Scientist: The target is an HTH domain-containing protein: MKTQNDLLGVLSRHIGRERAAGAAALARELGIDTRQLRKLVSELRLEGIAVCAHPRDGYYIAETVEELEETCQFLHARSMHALTLESRLRKIPLSDLIGQLHLRT

The starting binder is a nanobody: QWQLVESGGGLVQAGGSLRLSCTASGFTVSNSLNGWYRQTAGNEREWVAFIWPRGSTDYADSVKGRFTISRDNAKNTVYLQMNSLKPEDTAVYYCATFPLGPTRVGVYWGQGTPVTVSS

Predicted starting complex, target first:
């Protein structure tokens, strides 16, 4: 069974956006499907490894702080979109929803 | 500046043991993911062992039960104890560090230390 350590082993050859590896190519090299690949990426990110993604270029380890920041901004935007949808479905202002999350943490 | 300096490589007979050391400067080893990789001529580097900030360890299947990764926080040093060495363990061994924070990224490599296991 392939783990996040096997993925990190491969990604250590893909530092920086210019050296990104496509999801299909990574999955093929590891002998896993792309769903499992996304799970392993998430696991590495939860550990704090700077795994970046670009829609056209694939996955890479950040070479610059700017690359990491771009990935974080993308993740932030997706999270804010999800909260906006939740705000609309619950019919509460987004600011109130965010306030509730802050108090729980 | 973040640096890694390896030592302890050399020539050893099959069945023997060797301990590699990787001393870090510019960062504290317990705050990053540290590991060992190895590379034979004409091949890609392959991972060997990782030690995580909380101390958990992971090993490639080919070395499980024979190699042990550890660290000494007081010396800011990561070790690879290699026992029951086989000729196929012959490689250049590289220490690696993966930063775990927003201010440093990428991977930092040591210079490599050659290990030759003779039959």
């Amino acid at each position: 069974m392939k783990t996040q350590n096997d993925l990190l082993g491969v990604l250590s050859r893909h530092i920086g956006r210019e050296r990104a590896a496509g999801a299909a190519a990574l999955a093929r090299e590891l002998g896993i499907d792309t769903r499992q690949l996304r799970k392993l990426v998430s696991e590495l990110r939860l550990e704090g490894i700077a795994v970046c993604a670009h829609p056209r270029d694939g996955y890479y380890i950040a070479e610059t702080v700017e690359e990491l920041e771009e990935t974080c901004q993308f993740l932030h935007a997706r999270s804010m979109h999800a909260l906006t949808l939740e705000s609309r479905l619950r019919k509460i202002p987004l600011s109130d929803l965010i306030g509730q999350l802050h108090l729980r943490t | 500046q973040w640096q890694l300096v390896e030592s302890g490589g050399g020539l050893v007979q099959a069945g023997g043991s060797l301990r590699l050391s990787c001393t870090a400067s510019g960062f504290t080893v317990s705050n990053s993911l540290n590991g060992w990789y190895r590379q034979t001529a004409g091949n890609e580097r392959e991972w060997v062992a990782f030690i995580w900030p909380r101390g958990s360890t992971d090993y490639a299947d080919s070395v499980k039960g024979r190699f042990t990764i550890s660290r000494d926080n007081a010396k800011n040093t990561v070790y690879l104890q290699m026992n029951s060495l086989k000729p196929e363990d012959t490689a250049v061994y590289y220490c690696a560090t993966f930063p775990l924070g927003p201010t440093r990224v990428g991977v930092y490599w040591g210079q490599g230390t050659p290990v030759t296991v003779s039959s």

Colleague: All structures and binding effects here are computed predictions, not experimental measurements.

Scientist: The first candidate mutates the binder with p.Asp58Asn and p.Val105Thr. Asp58 hydrogen-bonds to target Asn5, while Val105 rests against target Ala62, Glu63, Thr64 and Leu68. What happens?

Colleague: Predicted affinity is about level, so the starting design remains the incumbent. Asn58 keeps the bond, and Thr105 trades some packing for hydrogen bonds to the target backbone at Ala62 and Glu63, perhaps an even exchange.

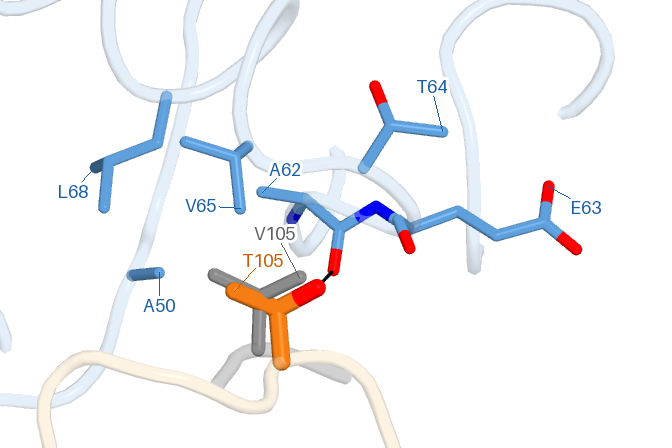
Binder p.Val105Thr near target Ala62, Glu63, Thr64 and Leu68, with the old side chain gray, the new orange and target residues blue. Dashes in these pictures mark polar contacts in a single prediction; the description keeps to bonds found in a majority of the models.

Scientist: What about p.Phe50Leu with p.Leu100Gly? Phe50 touches target Asn5 and Leu8, and Leu100 meets target Gly48 and Ile49.

Colleague: Predicted affinity decreases. Leu50 reaches only Asn5, and Gly100 makes no lasting contact. The lost packing probably outweighs a new salt bridge between binder Arg54 and target Glu47.

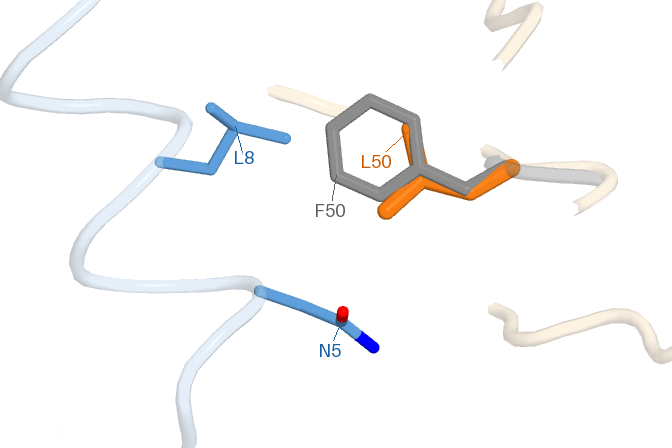
Binder p.Phe50Leu beside target Asn5 and Leu8.

Scientist: And p.Gly101Tyr, at a CDR3 position without stable target contact?

Colleague: There is little change in predicted affinity. The added ring finds no steady partner either.

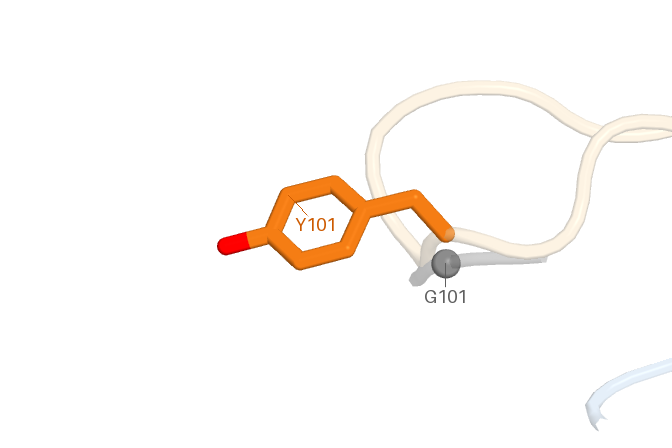
Binder p.Gly101Tyr, with no target residue nearby.

Scientist: Suppose that glycine takes p.Gly101Asn, alongside p.Thr103Ser, where the threonine grazes target Val65?

Colleague: Predicted affinity holds steady. Neither new residue engages the target, suggesting that the light touch matters little.

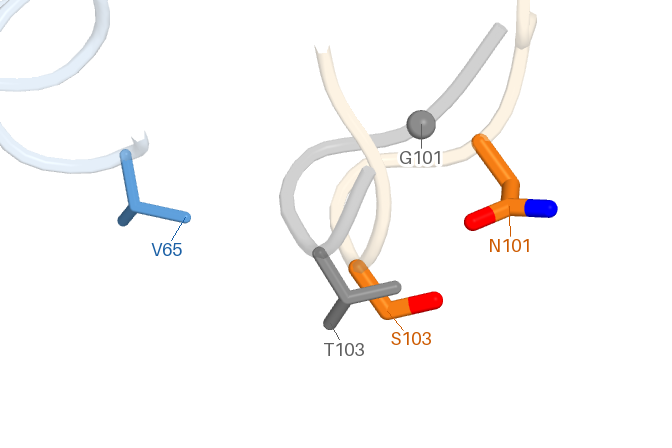
Binder p.Gly101Asn and p.Thr103Ser with target Val65.

Scientist: How do p.Phe50Tyr and p.Leu100Asn fare? They replace the ring on target Asn5 and Leu8, and the leucine on target Gly48 and Ile49.

Colleague: Predicted affinity increases, making this the incumbent. Tyr50 keeps the ring's packing and adds a hydrogen bond to the backbone of target Gly9, while Asn100 only brushes Gly48. The new hydroxyl plausibly helps, though neither mutation is tested alone.

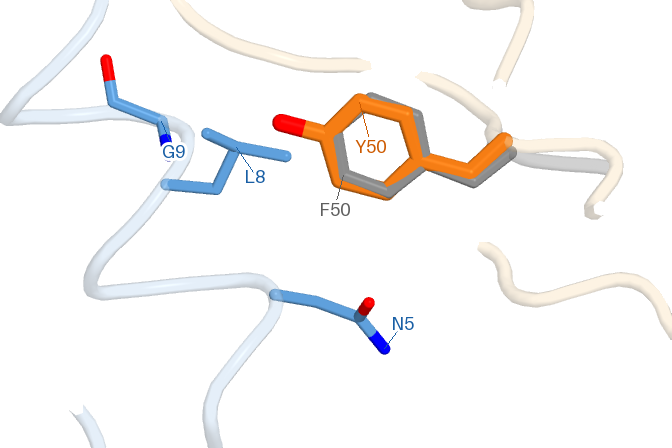
Binder p.Phe50Tyr beside target Asn5, Leu8 and Gly9.

Scientist: Next come p.Tyr50Ala, replacing that tyrosine on target Asn5, Leu8 and Gly9, and p.Pro99Val, whose proline has no steady target partner.

Colleague: The pair decreases predicted affinity. Ala50 hardly reaches Asn5, Val99 stays off the target, and binder Gly106 loses its backbone bond to target Ala62. Removing the ring and hydroxyl probably costs more than new contacts at binder Leu33 and Asn100 repay.

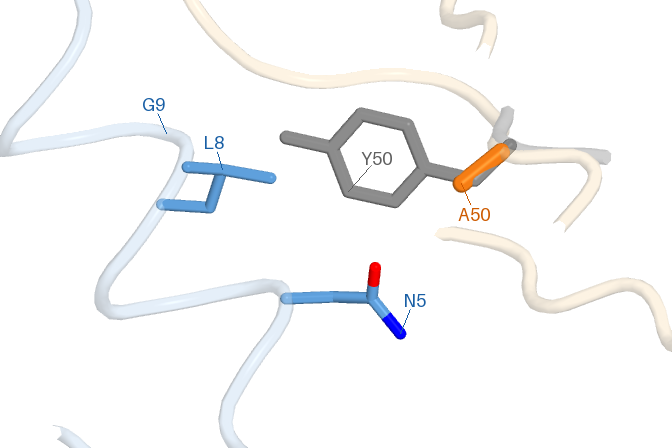
Binder p.Tyr50Ala beside target Asn5, Leu8 and Gly9.

Scientist: What of p.Tyr50Phe with p.Val105Ala? Tyr50 bonds to target Gly9, and Val105 covers target Ala62 through Thr64, plus Leu68.

Colleague: Predicted affinity decreases sharply. Phe50 still packs but cannot make that bond, and the small Ala105 merely skims its patch. Both losses may contribute.

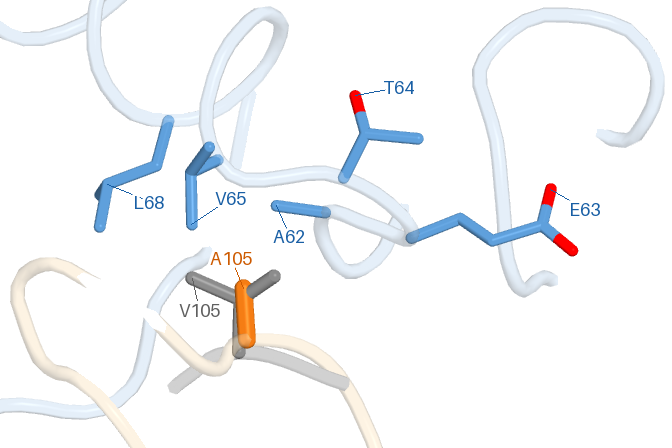
Binder p.Val105Ala near target Ala62 through Val65, and Leu68.

Scientist: And p.Pro99Val alone, at that position without steady contact?

Colleague: It increases predicted affinity and joins the incumbent. Val99 makes no stable contact itself, but binder Asn100 now hydrogen-bonds to the backbone of target Gly48, although binder Trp52 and Val105 shed some packing. Removing a rigid proline may let CDR3 settle differently. This also points to Ala50 as the liability in the earlier pairing.

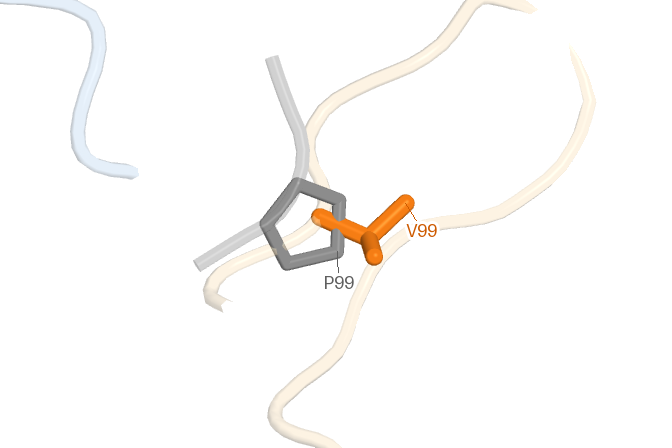
Binder p.Pro99Val, with no target residue nearby.

Scientist: Phe98 lies against target Leu8, and Val107 against target Ile15. What do p.Phe98Val and p.Val107Ile do?

Colleague: They leave predicted affinity about the same, so the incumbent stays. Val98 touches target Ile49 instead, while Ile107 spans target Ser12, Ile15 and Ile61. One larger hydrophobic side chain may compensate for one smaller.

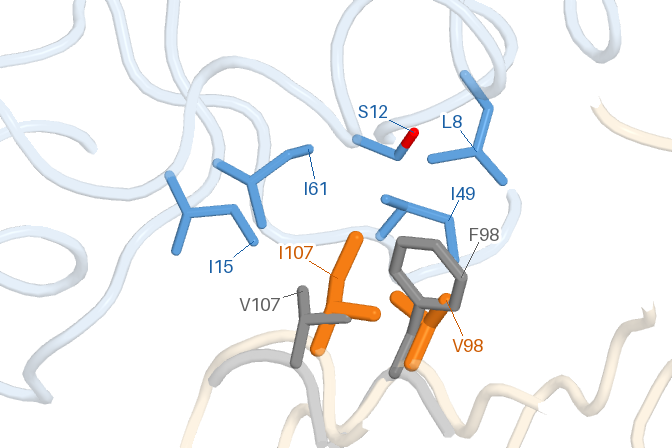
Binder p.Phe98Val and p.Val107Ile among target Leu8, Ser12, Ile15, Ile49 and Ile61.

Scientist: In CDR1, Leu33 sits against target Ile49. How about p.Leu33Tyr?

Colleague: A large decrease in predicted affinity follows. Tyr33 keeps Ile49 and hydrogen-bonds to target Glu47, but binder Trp52 loses its own contact with Ile49. The bulky ring may crowd its neighbour, at a cost the extra bond cannot cover.

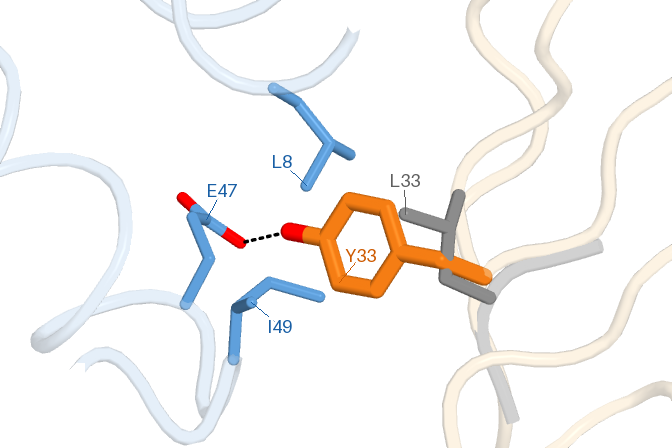
Binder p.Leu33Tyr near target Leu8, Glu47 and Ile49.

Scientist: Consider p.Asn100Met with p.Val105Trp. Asn100 bonds to target Gly48, and Val105 now touches target Ala62 and Val65.

Colleague: Predicted affinity decreases steeply. Met100 lies on target Gly48 and Ile49 without the bond, and Trp105 additionally reaches target Thr64 and Leu68. Despite the broader packing, the missing bond or tryptophan's bulk could be responsible.

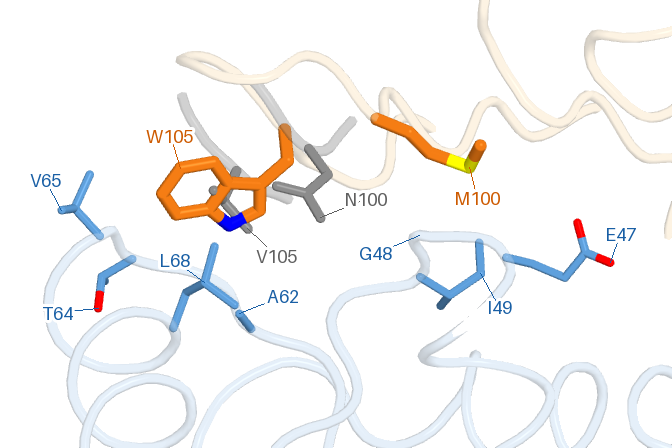
Binder p.Asn100Met and p.Val105Trp with target Gly48, Ile49, Ala62, Thr64, Val65 and Leu68.

Scientist: What comes of p.Ser32Phe and p.Gly101Thr, where neither old residue consistently touches the target?

Colleague: Predicted affinity increases, and both are carried forward. Neither new residue makes steady contact, so the contacts do not explain the gain, and neither mutation can take sole credit.

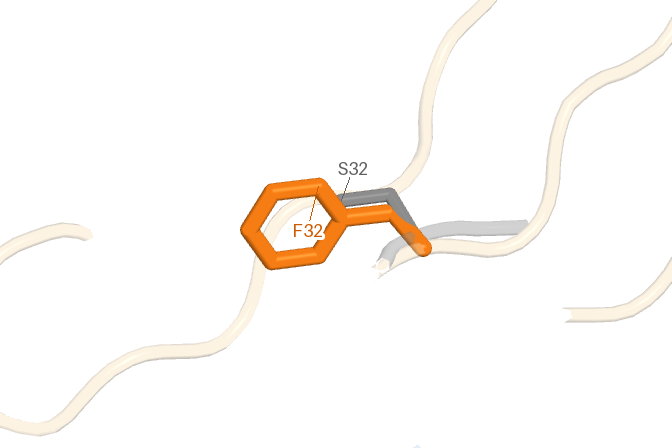
Binder p.Ser32Phe, with no target residue nearby.

Scientist: And p.Phe98Ile with p.Gly106Glu? Phe98 meets target Leu8, while Gly106 lightly brushes target Ala62 and Glu63.

Colleague: Predicted affinity decreases greatly, and this candidate cannot be placed reliably on the target, so its contacts are unknown. Glutamate might crowd the loop or repel Glu63, but that is conjecture.

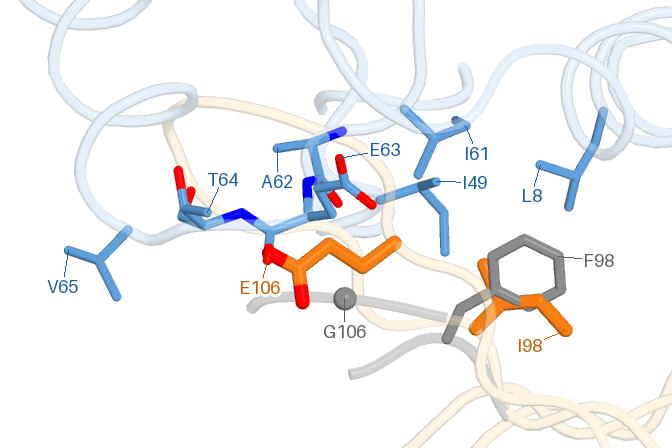
Binder p.Phe98Ile and p.Gly106Glu, laid onto the incumbent's pose, near target Leu8, Ile49, Ala62 and Glu63.

Scientist: Take p.Tyr50Phe with p.Arg104Pro. Tyr50 has its bond to target Gly9, and Arg104 just reaches target Val65.

Colleague: Here predicted affinity decreases heavily. Phe50 retains its packing without the bond, and Pro104 has no lasting contact. Proline may distort the loop, but both candidates that revert to Phe50 fare far worse, suggesting that the hydroxyl matters.

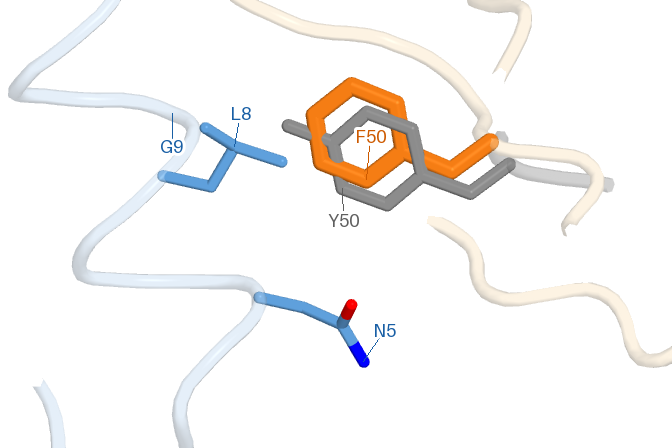
Binder p.Tyr50Phe beside target Asn5, Leu8 and Gly9.

Scientist: What does p.Asp58Asn do alone, given the aspartate's hydrogen bond and packing with target Asn5?

Colleague: Predicted affinity is essentially unchanged, and the incumbent keeps Asp58. Asparagine preserves both interactions, so the negative charge seems dispensable.

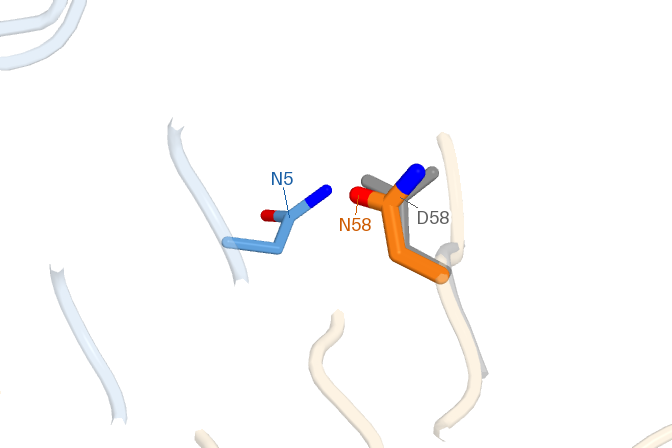
Binder p.Asp58Asn beside target Asn5.

Scientist: How about p.Leu33Met with p.Tyr50Asn? Leu33 contacts target Ile49, and Tyr50 engages target Asn5, Leu8 and Gly9.

Colleague: Together they decrease predicted affinity sharply. Met33 shifts to Leu8, and Asn50 offers only a hydrogen bond to Asn5. A short polar side chain probably cannot replace the ring, though the methionine may also hurt.

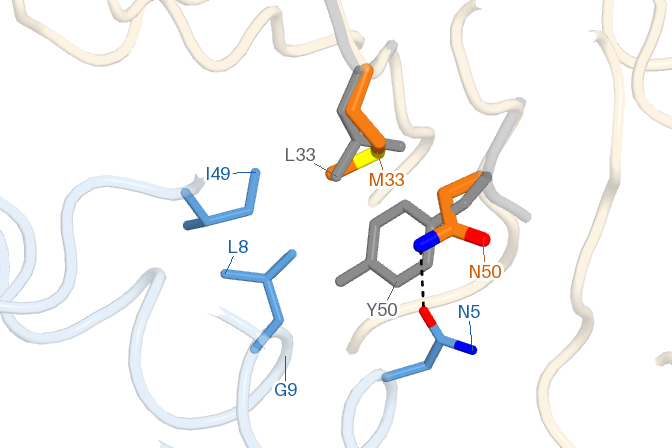
Binder p.Leu33Met and p.Tyr50Asn among target Asn5, Leu8, Gly9 and Ile49.

Scientist: And p.Asp58Leu, replacing the aspartate bonded to target Asn5?

Colleague: The decrease in predicted affinity is large. Leu58 touches Asn5 but cannot hydrogen-bond to it. Binder Trp47 and Tyr50 also lose contact with Asn5, and Tyr50 loses its bond to target Gly9. A polar residue here seems to hold that cluster together.

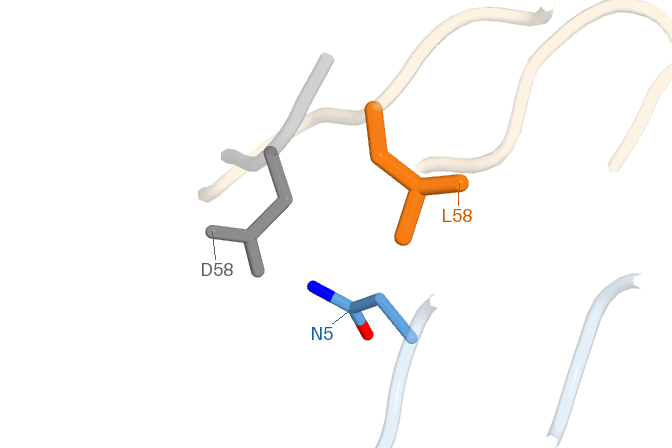
Binder p.Asp58Leu beside target Asn5.

Scientist: Which candidate ranks best overall?

Colleague: The one carrying p.Ser32Phe, p.Phe50Tyr, p.Pro99Val, p.Leu100Asn and p.Gly101Thr. Its predicted affinity is far above the starting design's, and its interface is modelled with confidence.

Its sequence is: QWQLVESGGGLVQAGGSLRLSCTASGFTVSNFLNGWYRQTAGNEREWVAYIWPRGSTDYADSVKGRFTISRDNAKNTVYLQMNSLKPEDTAVYYCATFVNTPTRVGVYWGQGTPVTVSS

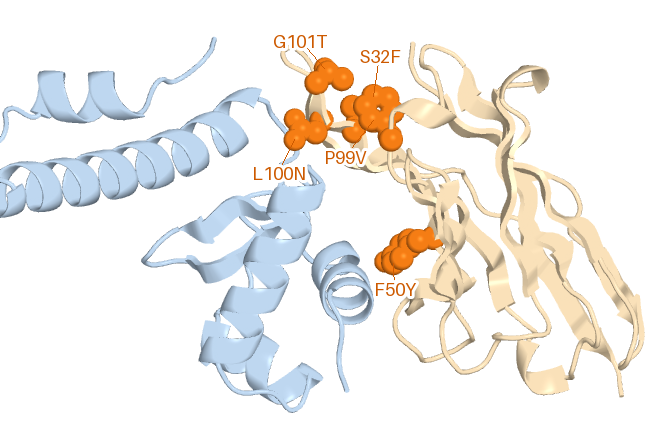
The final complex, with the target pale blue, the binder pale orange and side chains that differ from the start as orange spheres.

Scientist: So what does this target want from a binder?

Colleague: The predictions favor tyrosine at binder position 50, lying against the target helix at Asn5 and Leu8 and bonding to Gly9, with aspartate or asparagine at 58 to hold Asn5. The binder's Tyr37, Trp47, Phe98 and Trp109 line the same helix, and its Glu44 forms a salt bridge with target Arg13.

Around the target's loops, they favor moderately sized side chains: binder Leu33 on target Ile49, valine or perhaps threonine at 105 on target Ala62, and valine or isoleucine at 107 on target Ile15 and Ile61. Binder Trp52 covers target Glu47 and Ile49, while binder Asn100, apparently helped by Val99, bonds to target Gly48. The binder's Phe32 and Thr101 are favored as a pair, without steady contacts.

The predictions argue against tyrosine at binder position 33, leucine at 58, and losing the ring or hydroxyl at 50. Less certainly, since each comes with another mutation, they disfavor alanine or tryptophan at 105 and glutamate at 106.